# Tuning an antibody Fv against a bacterial VOC family protein

The target is a bacterial protein of the vicinal oxygen chelate (VOC) family, possibly a single domain of it: MRMIFVNLPVRNIETTKAFFTALGFSFNPEYSDERTLCMIVEQNIFVMLLQEERFRDFINGDIADATRTTEVLTCLTAESREDIDRMIATALSSGGREWKPIQDHGFMYAGSFQDPDGHVWELVHMTGQS

The binder is an antibody Fv, starting from: VH: QVQLVQSGAEVKKPGASVKVSCKASGYTFTNFDIHWVRQAPGQGLEWIGYIYPGDGDTYYNQKFKNRVTMTRDTSTSTAYMELSRLRSEDTAVYYCARLPDYGFPIGGKKDIWGQGTTLTVSS VL: DIQMTQSPSSLSASVGDRVTITCKASQSLSYNSYLSLNWYQQKPGKAPKLLIYAASNLASGVPSRFSGSGSGTDFTLTISPVQAEDFATYYCQQNYNSPYTFGAGTKLELK

In silico complex, binder last:
Amino acid sequence: MRMIFVNLPVRNIETTKAFFTALGFSFNPEYSDERTLCMIVEQNIFVMLLQEERFRDFINGDIADATRTTEVLTCLTAESREDIDRMIATALSSGGREWKPIQDHGFMYAGSFQDPDGHVWELVHMTGQS
Amino acid sequence: QVQLVQSGAEVKKPGASVKVSCKASGYTFTNFDIHWVRQAPGQGLEWIGYIYPGDGDTYYNQKFKNRVTMTRDTSTSTAYMELSRLRSEDTAVYYCARLPDYGFPIGGKKDIWGQGTTLTVSS
Amino acid sequence: DIQMTQSPSSLSASVGDRVTITCKASQSLSYNSYLSLNWYQQKPGKAPKLLIYAASNLASGVPSRFSGSGSGTDFTLTISPVQAEDFATYYCQQNYNSPYTFGAGTKLELK
């Protein structure tokens, strides 16, 4: 079964760990250290949160400044509208920032935030035939 | 409590074979490569190869062409290295090690070495 | 195979000295910004221990008197100031391509 490891640069590991812990994420300790967090999204879906010096080991050129430009949108499904609302409120109270207002299109409910490093996270709940 | 414990010293004659064991504990055996490195008396370190215990895939130093076989038993968390057609120059201490690869985000872990297994090949 | 040429083969130092050990690879060890060059310390009768990875990064628990530098093919391990526990043999190793070769070693001895 194929896995995905999405790598994102972060300025401060402890700040990032606290932020995503507050959102309810957990980490794989065997793939984490003082400069690296392996955040578990699902069984085969991981986000590697790498201190910027560590992230530079893997790239040519400069780290994009996600606080000034849009790089990528990471979209996750959520179980309910309530879960989206709760996660966004938690993100905003934990050092995240608003990105776009809630969008309710009847069959789809969508929210978003930036994490402390400016990476954009989107949450969607499909409200159709369920 | 993370450790690699190797089998004991061996004395062999030229032409024989040896199989050294390396038992892992304290971590998920299938997640990290096991490397084998040897050191002849008074000499430097020589890399022999590695095995990935997750799928059993191996890479060998061509110097040991068709004389080395690395295997593992995931049920006992044990790696093995077998060296055949032994020569006197195979006399060395043989180490197993979990060596990190910081060239990959998931590859960075503290190095862990076995205590070494002394092999003496004498006629 | 990538050849790793280490110099000097041995050197003598006193506690408090600054020492420098060099390592030259037969080809570049650079992939993007990553440098596949590691330094190991080995004391007599003991297994090796990782000191430096990616040319310049200290392994966990390694004191800051150890430092590494270099790029491309030319790399340096520096110990300053040398302490009594630092008398050992030091190996560079590349993990850029299989076989993952070691240098021949540099023995640091008490003067």

The site has three parts: an acidic loop from Glu30 to Arg35, a largely hydrophobic strand surface (Phe5, Asn7, Thr36, Met48, Leu50), and a helical edge bearing Arg54, Asp57 and Phe58.

Every structure and binding outcome here is computed, not measured. Each candidate is compared with the template, the best design so far. Binder residues are marked VH or VL, and all others are the target's. Numbering runs sequentially along each chain.

## 1. VH G108P

VH Gly108, in CDR-H3, only grazes Asp33. With proline there, the candidate scores above the starting design and becomes the template.

The proline itself just brushes Glu30 and Tyr31, but its surroundings reorganize. Glu30 trades hydrogen bonds to VH Thr28 and VH Asn31 for a salt bridge with VH Arg98 and a backbone hydrogen bond with VH Lys109, which also settles against Tyr31. Proline probably restrains CDR-H3 in a shape suited to the target loop.

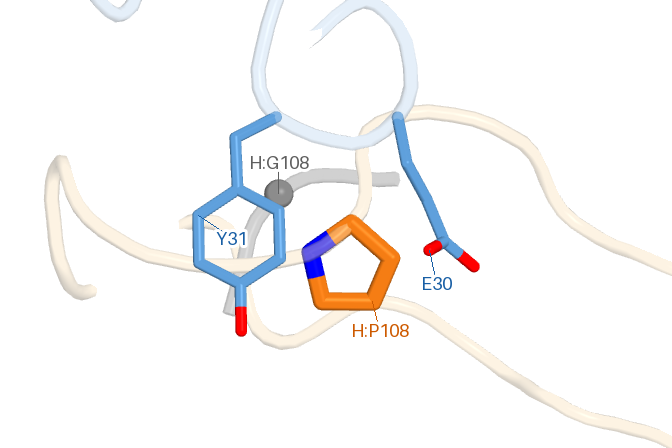
VH G108P near Glu30 and Tyr31, with the old binder laid onto the new pose (old side chain gray, new orange, target residues blue). The close-ups each come from a single predicted structure, whose polar contacts are dashed; the text goes by what most predictions agree on, which may be fewer bonds.

## 2. VH D111P with VL A59K and S60G

VH Asp111 has no lasting target contact, while VL Ala59 and VL Ser60 skim Glu34. The modelled interface improves, and all three edits are kept.

Glu34 now forms a salt bridge with VL Lys59 and a hydrogen bond with the VL Gly60 backbone. Matching the acidic loop's charge is a plausible reason, although no edit is tested alone.

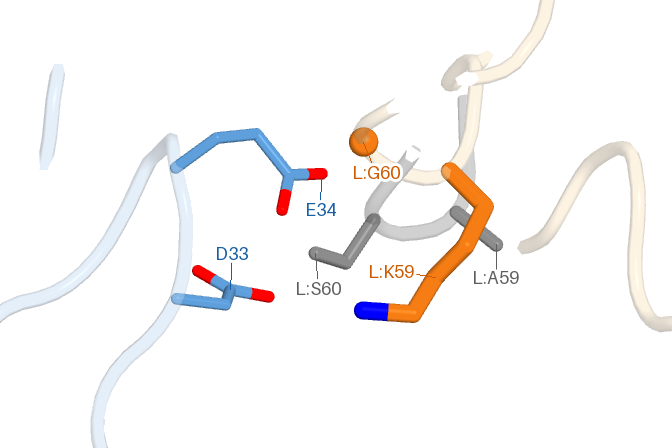
VL S60G and A59K beside Asp33 and Glu34.

## 3. VH G103R with VL Y31P and Y96H

VH Gly103 lightly touches Phe58; neither VL tyrosine engages the target steadily. The result is a predicted gain, making this the new template.

The new side chains add no direct grip. Instead, VL Leu35 comes to rest on Asp57 and Phe58, while Asp57 loses its packing with VL Ser33 and its backbone bond to VL Tyr34. The benefit may come indirectly, from a reseated CDR-L1.

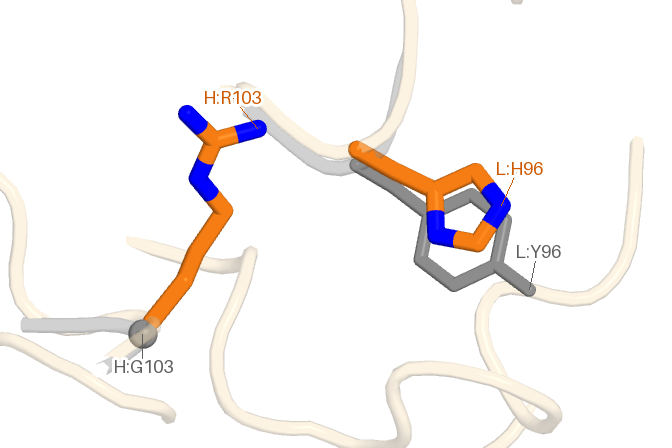
VH G103R and VL Y96H, with no target residue close enough to draw.

## 4. VH Y102M

VH Tyr102 hydrogen-bonds to Arg54 through its backbone. The methionine candidate is predicted to bind far worse, so the template stands.

No reliable pose emerges. Methionine has the same backbone atoms, so that bond alone cannot explain the loss; perhaps the aromatic ring supports the conformation of CDR-H3.

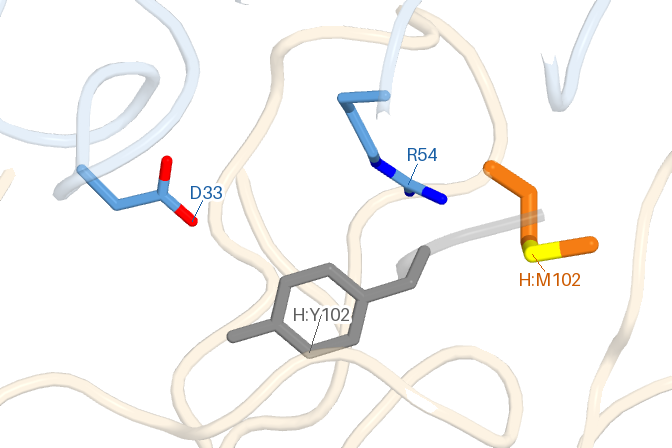
VH Y102M laid onto the template's pose, near Asp33 and Arg54.

## 5. VH Y27R and I106V

VH Tyr27 grazes Glu30, and VH Ile106 lies against Phe5 and Met48. This candidate is expected to be a stronger binder, and both edits carry forward.

VH Val106 fits among Phe5, Tyr31 and Met48, whereas VH Arg27 makes no steady contact. VL Lys59 pairs with both Asp33 and Glu34, though VH Phe32 leaves Glu30 and Tyr31, and VL Leu35 leaves Phe58. The smaller valine may seat better, or the arginine's charge may suit the acidic loop at a distance.

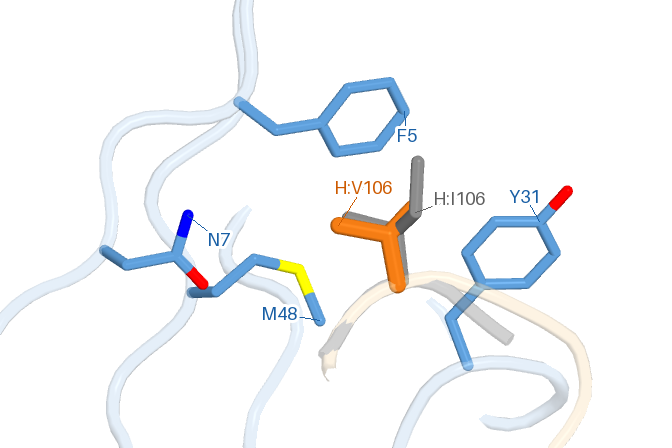
VH I106V among Phe5, Asn7, Tyr31 and Met48.

## 6. VH K109R with VL K59A and G60S

VH Lys109 bonds backbone to backbone with Glu30 and lies along Tyr31, Ser32, Asp33 and Thr36. VL Lys59 bridges Asp33 and Glu34, and the VL Gly60 backbone bonds to Glu34. The candidate scores below the template and is set aside.

VL Ser60 still bonds to Glu34, but the salt bridges disappear, as does the bond from VL Tyr53 to Glu34. VH Arg109 keeps most of the lysine's contacts while approaching Arg54. Lost attraction and added repulsion could both contribute.

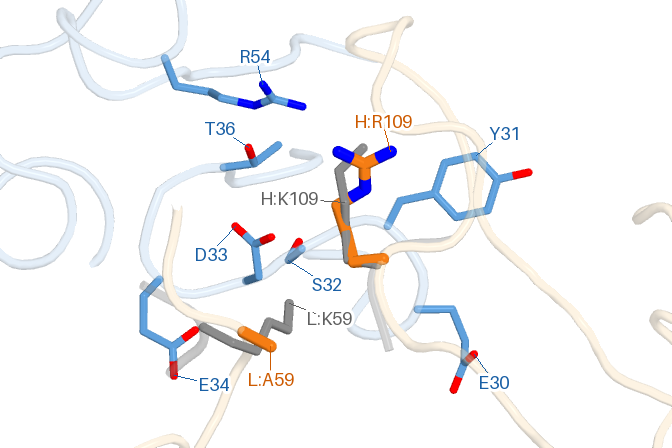
VH K109R and VL K59A with the Glu30 to Glu34 stretch, Thr36 and Arg54.

## 7. VH P105L

VH Pro105 rests on Phe58. Leucine brings a predicted loss, and the proline stays.

Leucine reaches Asn7 and Leu50 as well as Phe58, so touching more of the target is not enough. Proline's hold on the backbone may be worth more than the extra packing.

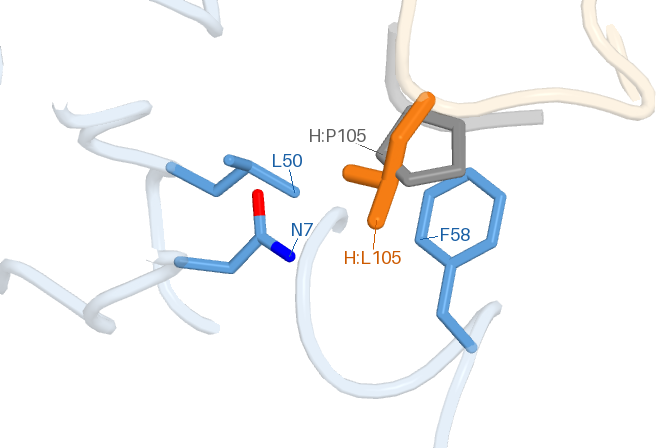
VH P105L against Asn7, Leu50 and Phe58.

## 8. VH V106T, P108G and K110R

VH Val106 contacts Phe5, Tyr31 and Met48, VH Pro108 leans on Tyr31, and VH Lys110 has no steady partner on the target. The predicted loss is large, and the edits are dropped.

The candidate cannot be placed with confidence. Threonine would bring a hydroxyl into a hydrophobic patch and glycine would loosen the loop, either of which could be costly.

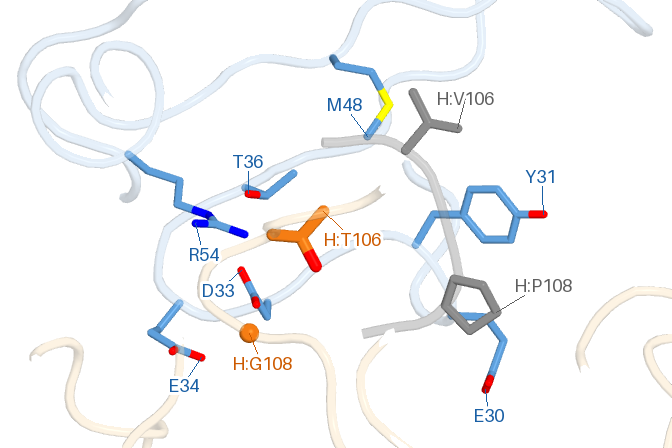
VH V106T and P108G laid onto the template's pose, with target residues including Tyr31 and Met48.

## 9. VH V106I and K109D with VL Y53F

VH Val106 occupies the hydrophobic patch and VH Lys109 follows the acidic loop. VL Tyr53, a framework residue, bonds to Glu34 and packs against Arg54. This combination scores far below the template and is discarded.

There is no dependable pose to inspect. Aspartate would put negative charge near Asp33, and phenylalanine lacks the hydroxyl for Glu34. Isoleucine, accommodated in earlier templates, seems a less likely cause.

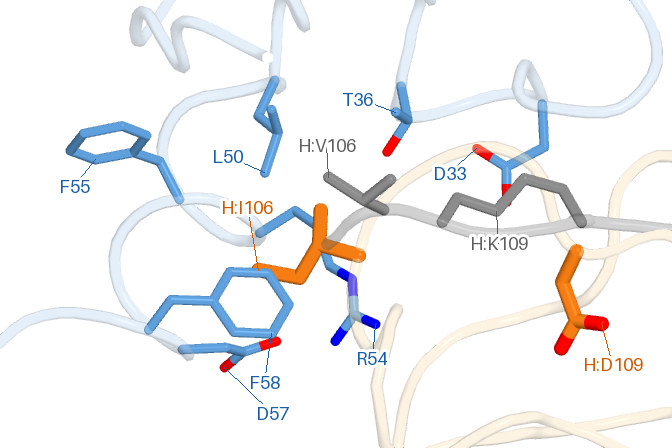
VH K109D and V106I laid onto the template's pose, with target residues including Asp33, Thr36 and Arg54.

## 10. VH R103G, V106I and K110R

VH Arg103 skims Phe58, VH Val106 meets Phe5, Tyr31 and Met48, and VH Lys110 makes no lasting contact. A much weaker binder is expected, leaving the template unchanged.

The pose is uncertain, and the old contacts offer little explanation. Two edits restore earlier residues and the third conserves charge, which suggests that CDR-H3 is sensitive to combinations of modest changes.

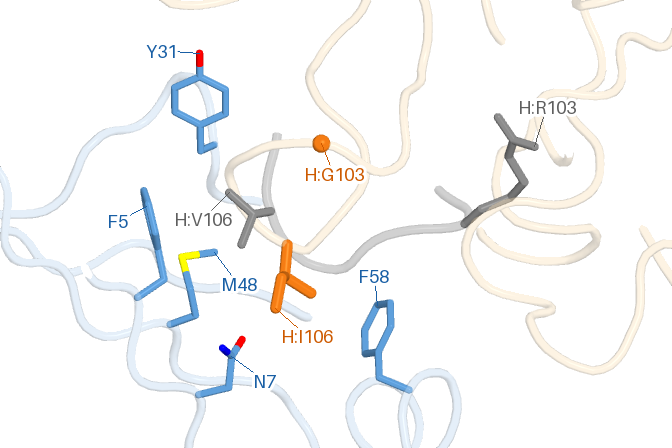
VH V106I and R103G with Phe5, Asn7, Tyr31, Met48 and Phe58.

## 11. VH P105L and P108H with VL Y53G

The two VH prolines sit against Phe58 and Tyr31 respectively, and VL Tyr53 spans Glu34 and Arg54. Predicted binding is far worse, so nothing is retained.

No convincing complex forms in the model. The leucine was already unfavorable alone, and removing a second proline and the tyrosine ring probably costs further rigidity and packing.

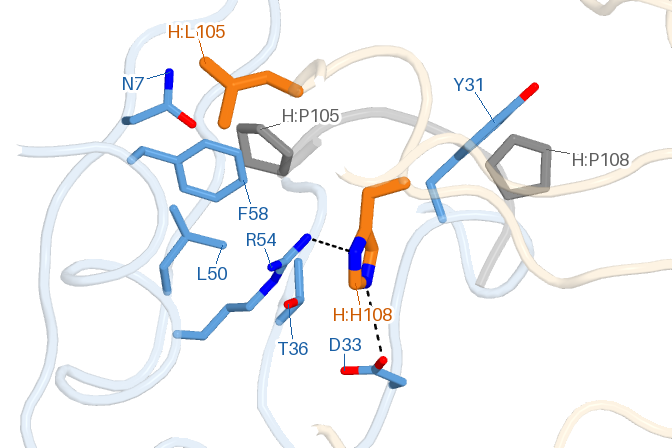
VH P105L and P108H with target residues including Tyr31, Leu50 and Phe58.

## 12. VH K110V with VL N57D and G60K

VH Lys110 lacks a steady contact, VL Asn57 brushes Arg35, Arg54 and Asp57, and the VL Gly60 backbone bonds to Glu34. The modelled interface deteriorates sharply, and the template holds.

VL Asp57 does gain salt bridges with Arg35 and Arg54. However, VL Lys60 only grazes Glu34, VL Tyr53 comes off Arg54, and VH Val110 scarcely reaches Pro29 and Glu30. New ion pairs carry a desolvation cost and apparently fail to repay what is lost.

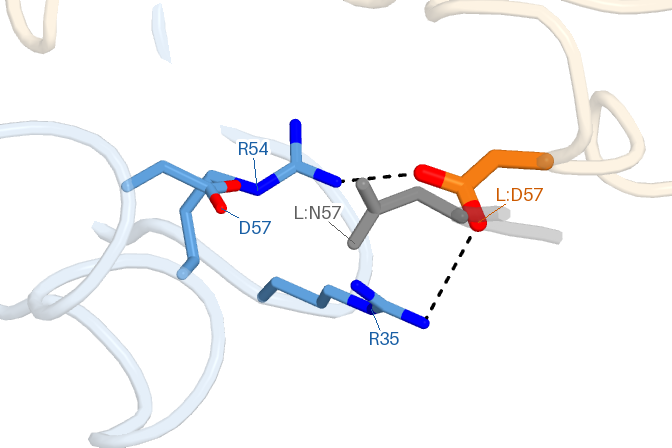
VL N57D near the target's Arg35, Arg54 and Asp57.

## 13. VH Y102D with VL L35E and A54D

The VH Tyr102 backbone bonds to Arg54, which VL Ala54 lightly touches, and VL Leu35 rests on Asp57. The candidate shows a large predicted loss and is not kept.

Its placement is unresolved. Glutamate may repel Asp57, and replacing VH Tyr102 was already costly with methionine.

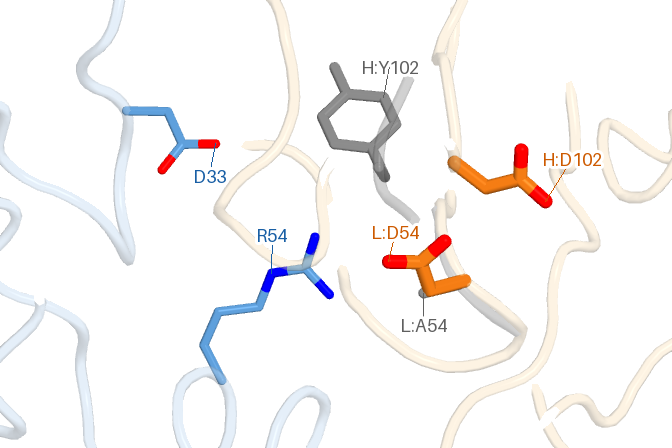
VH Y102D and VL A54D laid onto the template's pose, near Asp33 and Arg54.

## 14. VH R103G and K110R with VL G60S

VH Arg103 grazes Phe58, VH Lys110 has no regular contact, and VL Gly60 offers its backbone to Glu34. Scoring far below the template, this candidate is also dropped.

It yields no trustworthy pose. The two VH edits recur from candidate 10, hinting that these positions help shape the loop, but neither is isolated.

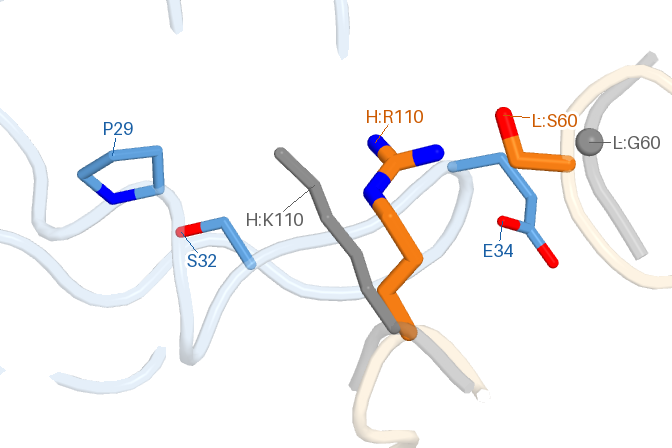
VL G60S and VH K110R laid onto the template's pose, near Pro29, Ser32 and Glu34.

## 15. VH F104R and G107A with VL Y53H

VH Phe104 skims Arg54 and Phe58, VH Gly107 skims Glu30 and Tyr31, and VL Tyr53 holds Glu34 and Arg54. The candidate is predicted to bind much worse, and the template remains.

The new VH residues keep those light contacts, but VL His53 merely brushes Asp33. VL Lys59 loses both salt bridges, and VH Lys109 sits close to the like-charged Arg54. A disrupted polar network is the likely reason.

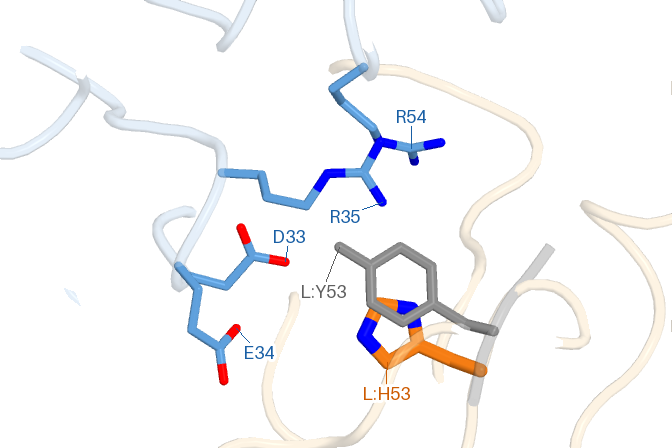
VL Y53H with Asp33, Glu34, Arg35 and Arg54.

## 16. VH R103S and P105L with VL G60N

VH Arg103 brushes Phe58, VH Pro105 packs against it, and the VL Gly60 backbone bonds to Glu34. A steep predicted loss follows, and the edits are left behind.

The model settles on no clear pose. Changing VH Arg103 and VL Gly60 may compound the penalty seen for leucine alone.

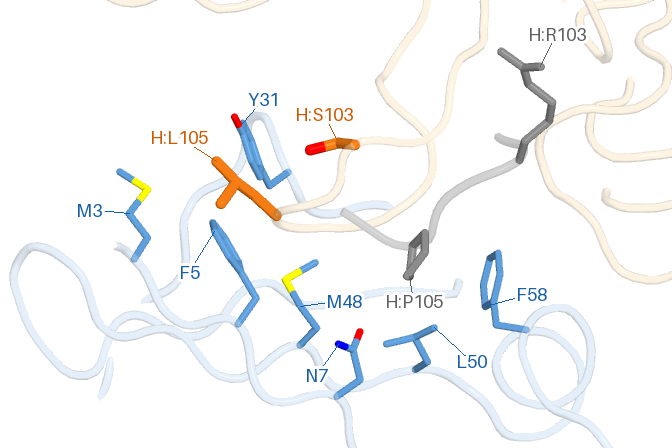
VH P105L and R103S laid onto the template's pose, with target residues including Asn7, Leu50 and Phe58.

## 17. VH K109R with VL L35P and N57V

VH Lys109 runs along the acidic loop, VL Leu35 contacts Asp57, and VL Asn57 just reaches Arg35, Arg54 and Asp57. The modelled interface deteriorates greatly, so the template is retained.

VH Arg109 gains a salt bridge with Asp33, VL Val57 packs against Arg35, and the VH Asn31 backbone bonds to Tyr31. Yet VL Pro35 makes no steady contact, VH Pro108 leaves Tyr31, and VL Tyr53 loses both partners. These losses probably outweigh the additions.

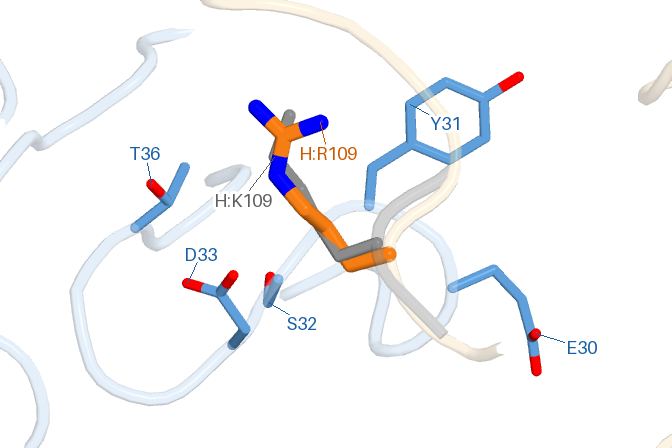
VH K109R along Glu30, Tyr31, Ser32, Asp33 and Thr36.

## The resulting design and what the target wants

The best design is candidate 5, which scores far above the start and has a confidently predicted interface. It carries VH Y27R, G103R, I106V, G108P and D111P, with VL Y31P, A59K, S60G and Y96H.

Its sequence is: VH: QVQLVQSGAEVKKPGASVKVSCKASGRTFTNFDIHWVRQAPGQGLEWIGYIYPGDGDTYYNQKFKNRVTMTRDTSTSTAYMELSRLRSEDTAVYYCARLPDYRFPVGPKKPIWGQGTTLTVSS VL: DIQMTQSPSSLSASVGDRVTITCKASQSLSPNSYLSLNWYQQKPGKAPKLLIYAASNLKGGVPSRFSGSGSGTDFTLTISPVQAEDFATYYCQQNHNSPYTFGAGTKLELK

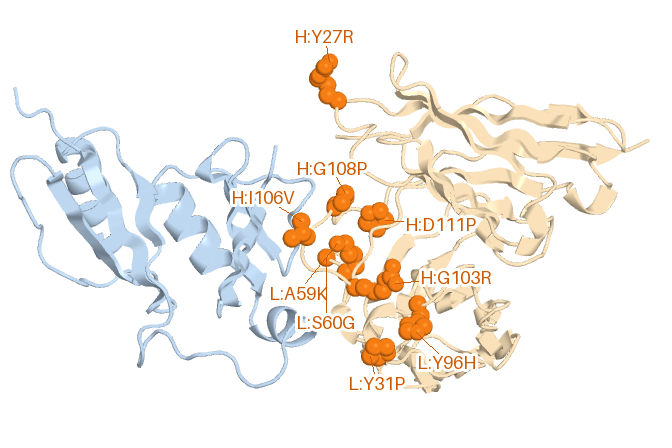
The final complex, with the target pale blue, the binder pale orange and side chains that differ from the start as orange spheres.

The predictions favor a restrained CDR-H3 with compact hydrophobic side chains: VH Pro105 on Phe58, VH Val106 among Phe5, Tyr31 and Met48, and VH Pro108 on Tyr31. They also favor keeping VH Tyr102, whose backbone meets Arg54. The two prolines and the tyrosine have the clearest support, from single edits.

Along the acidic loop, they favor positive charges and backbone hydrogen bonds: VH Arg98 and VH Lys109 at Glu30, VL Lys59 at Asp33 and Glu34, and VL Gly60 at Glu34. VL Tyr53 links Glu34 to Arg54, while VL Tyr34 and VL Leu35 supply bulky packing against Asp57.

Edits to avoid, by these predictions, include replacing either interface proline, putting acids beside Asp33 or Asp57, crowding Arg54 with positive charge, and disturbing VL Tyr53, although the last three rest on combined edits. Extra packing or a new salt bridge is not expected to help if it unsettles this arrangement.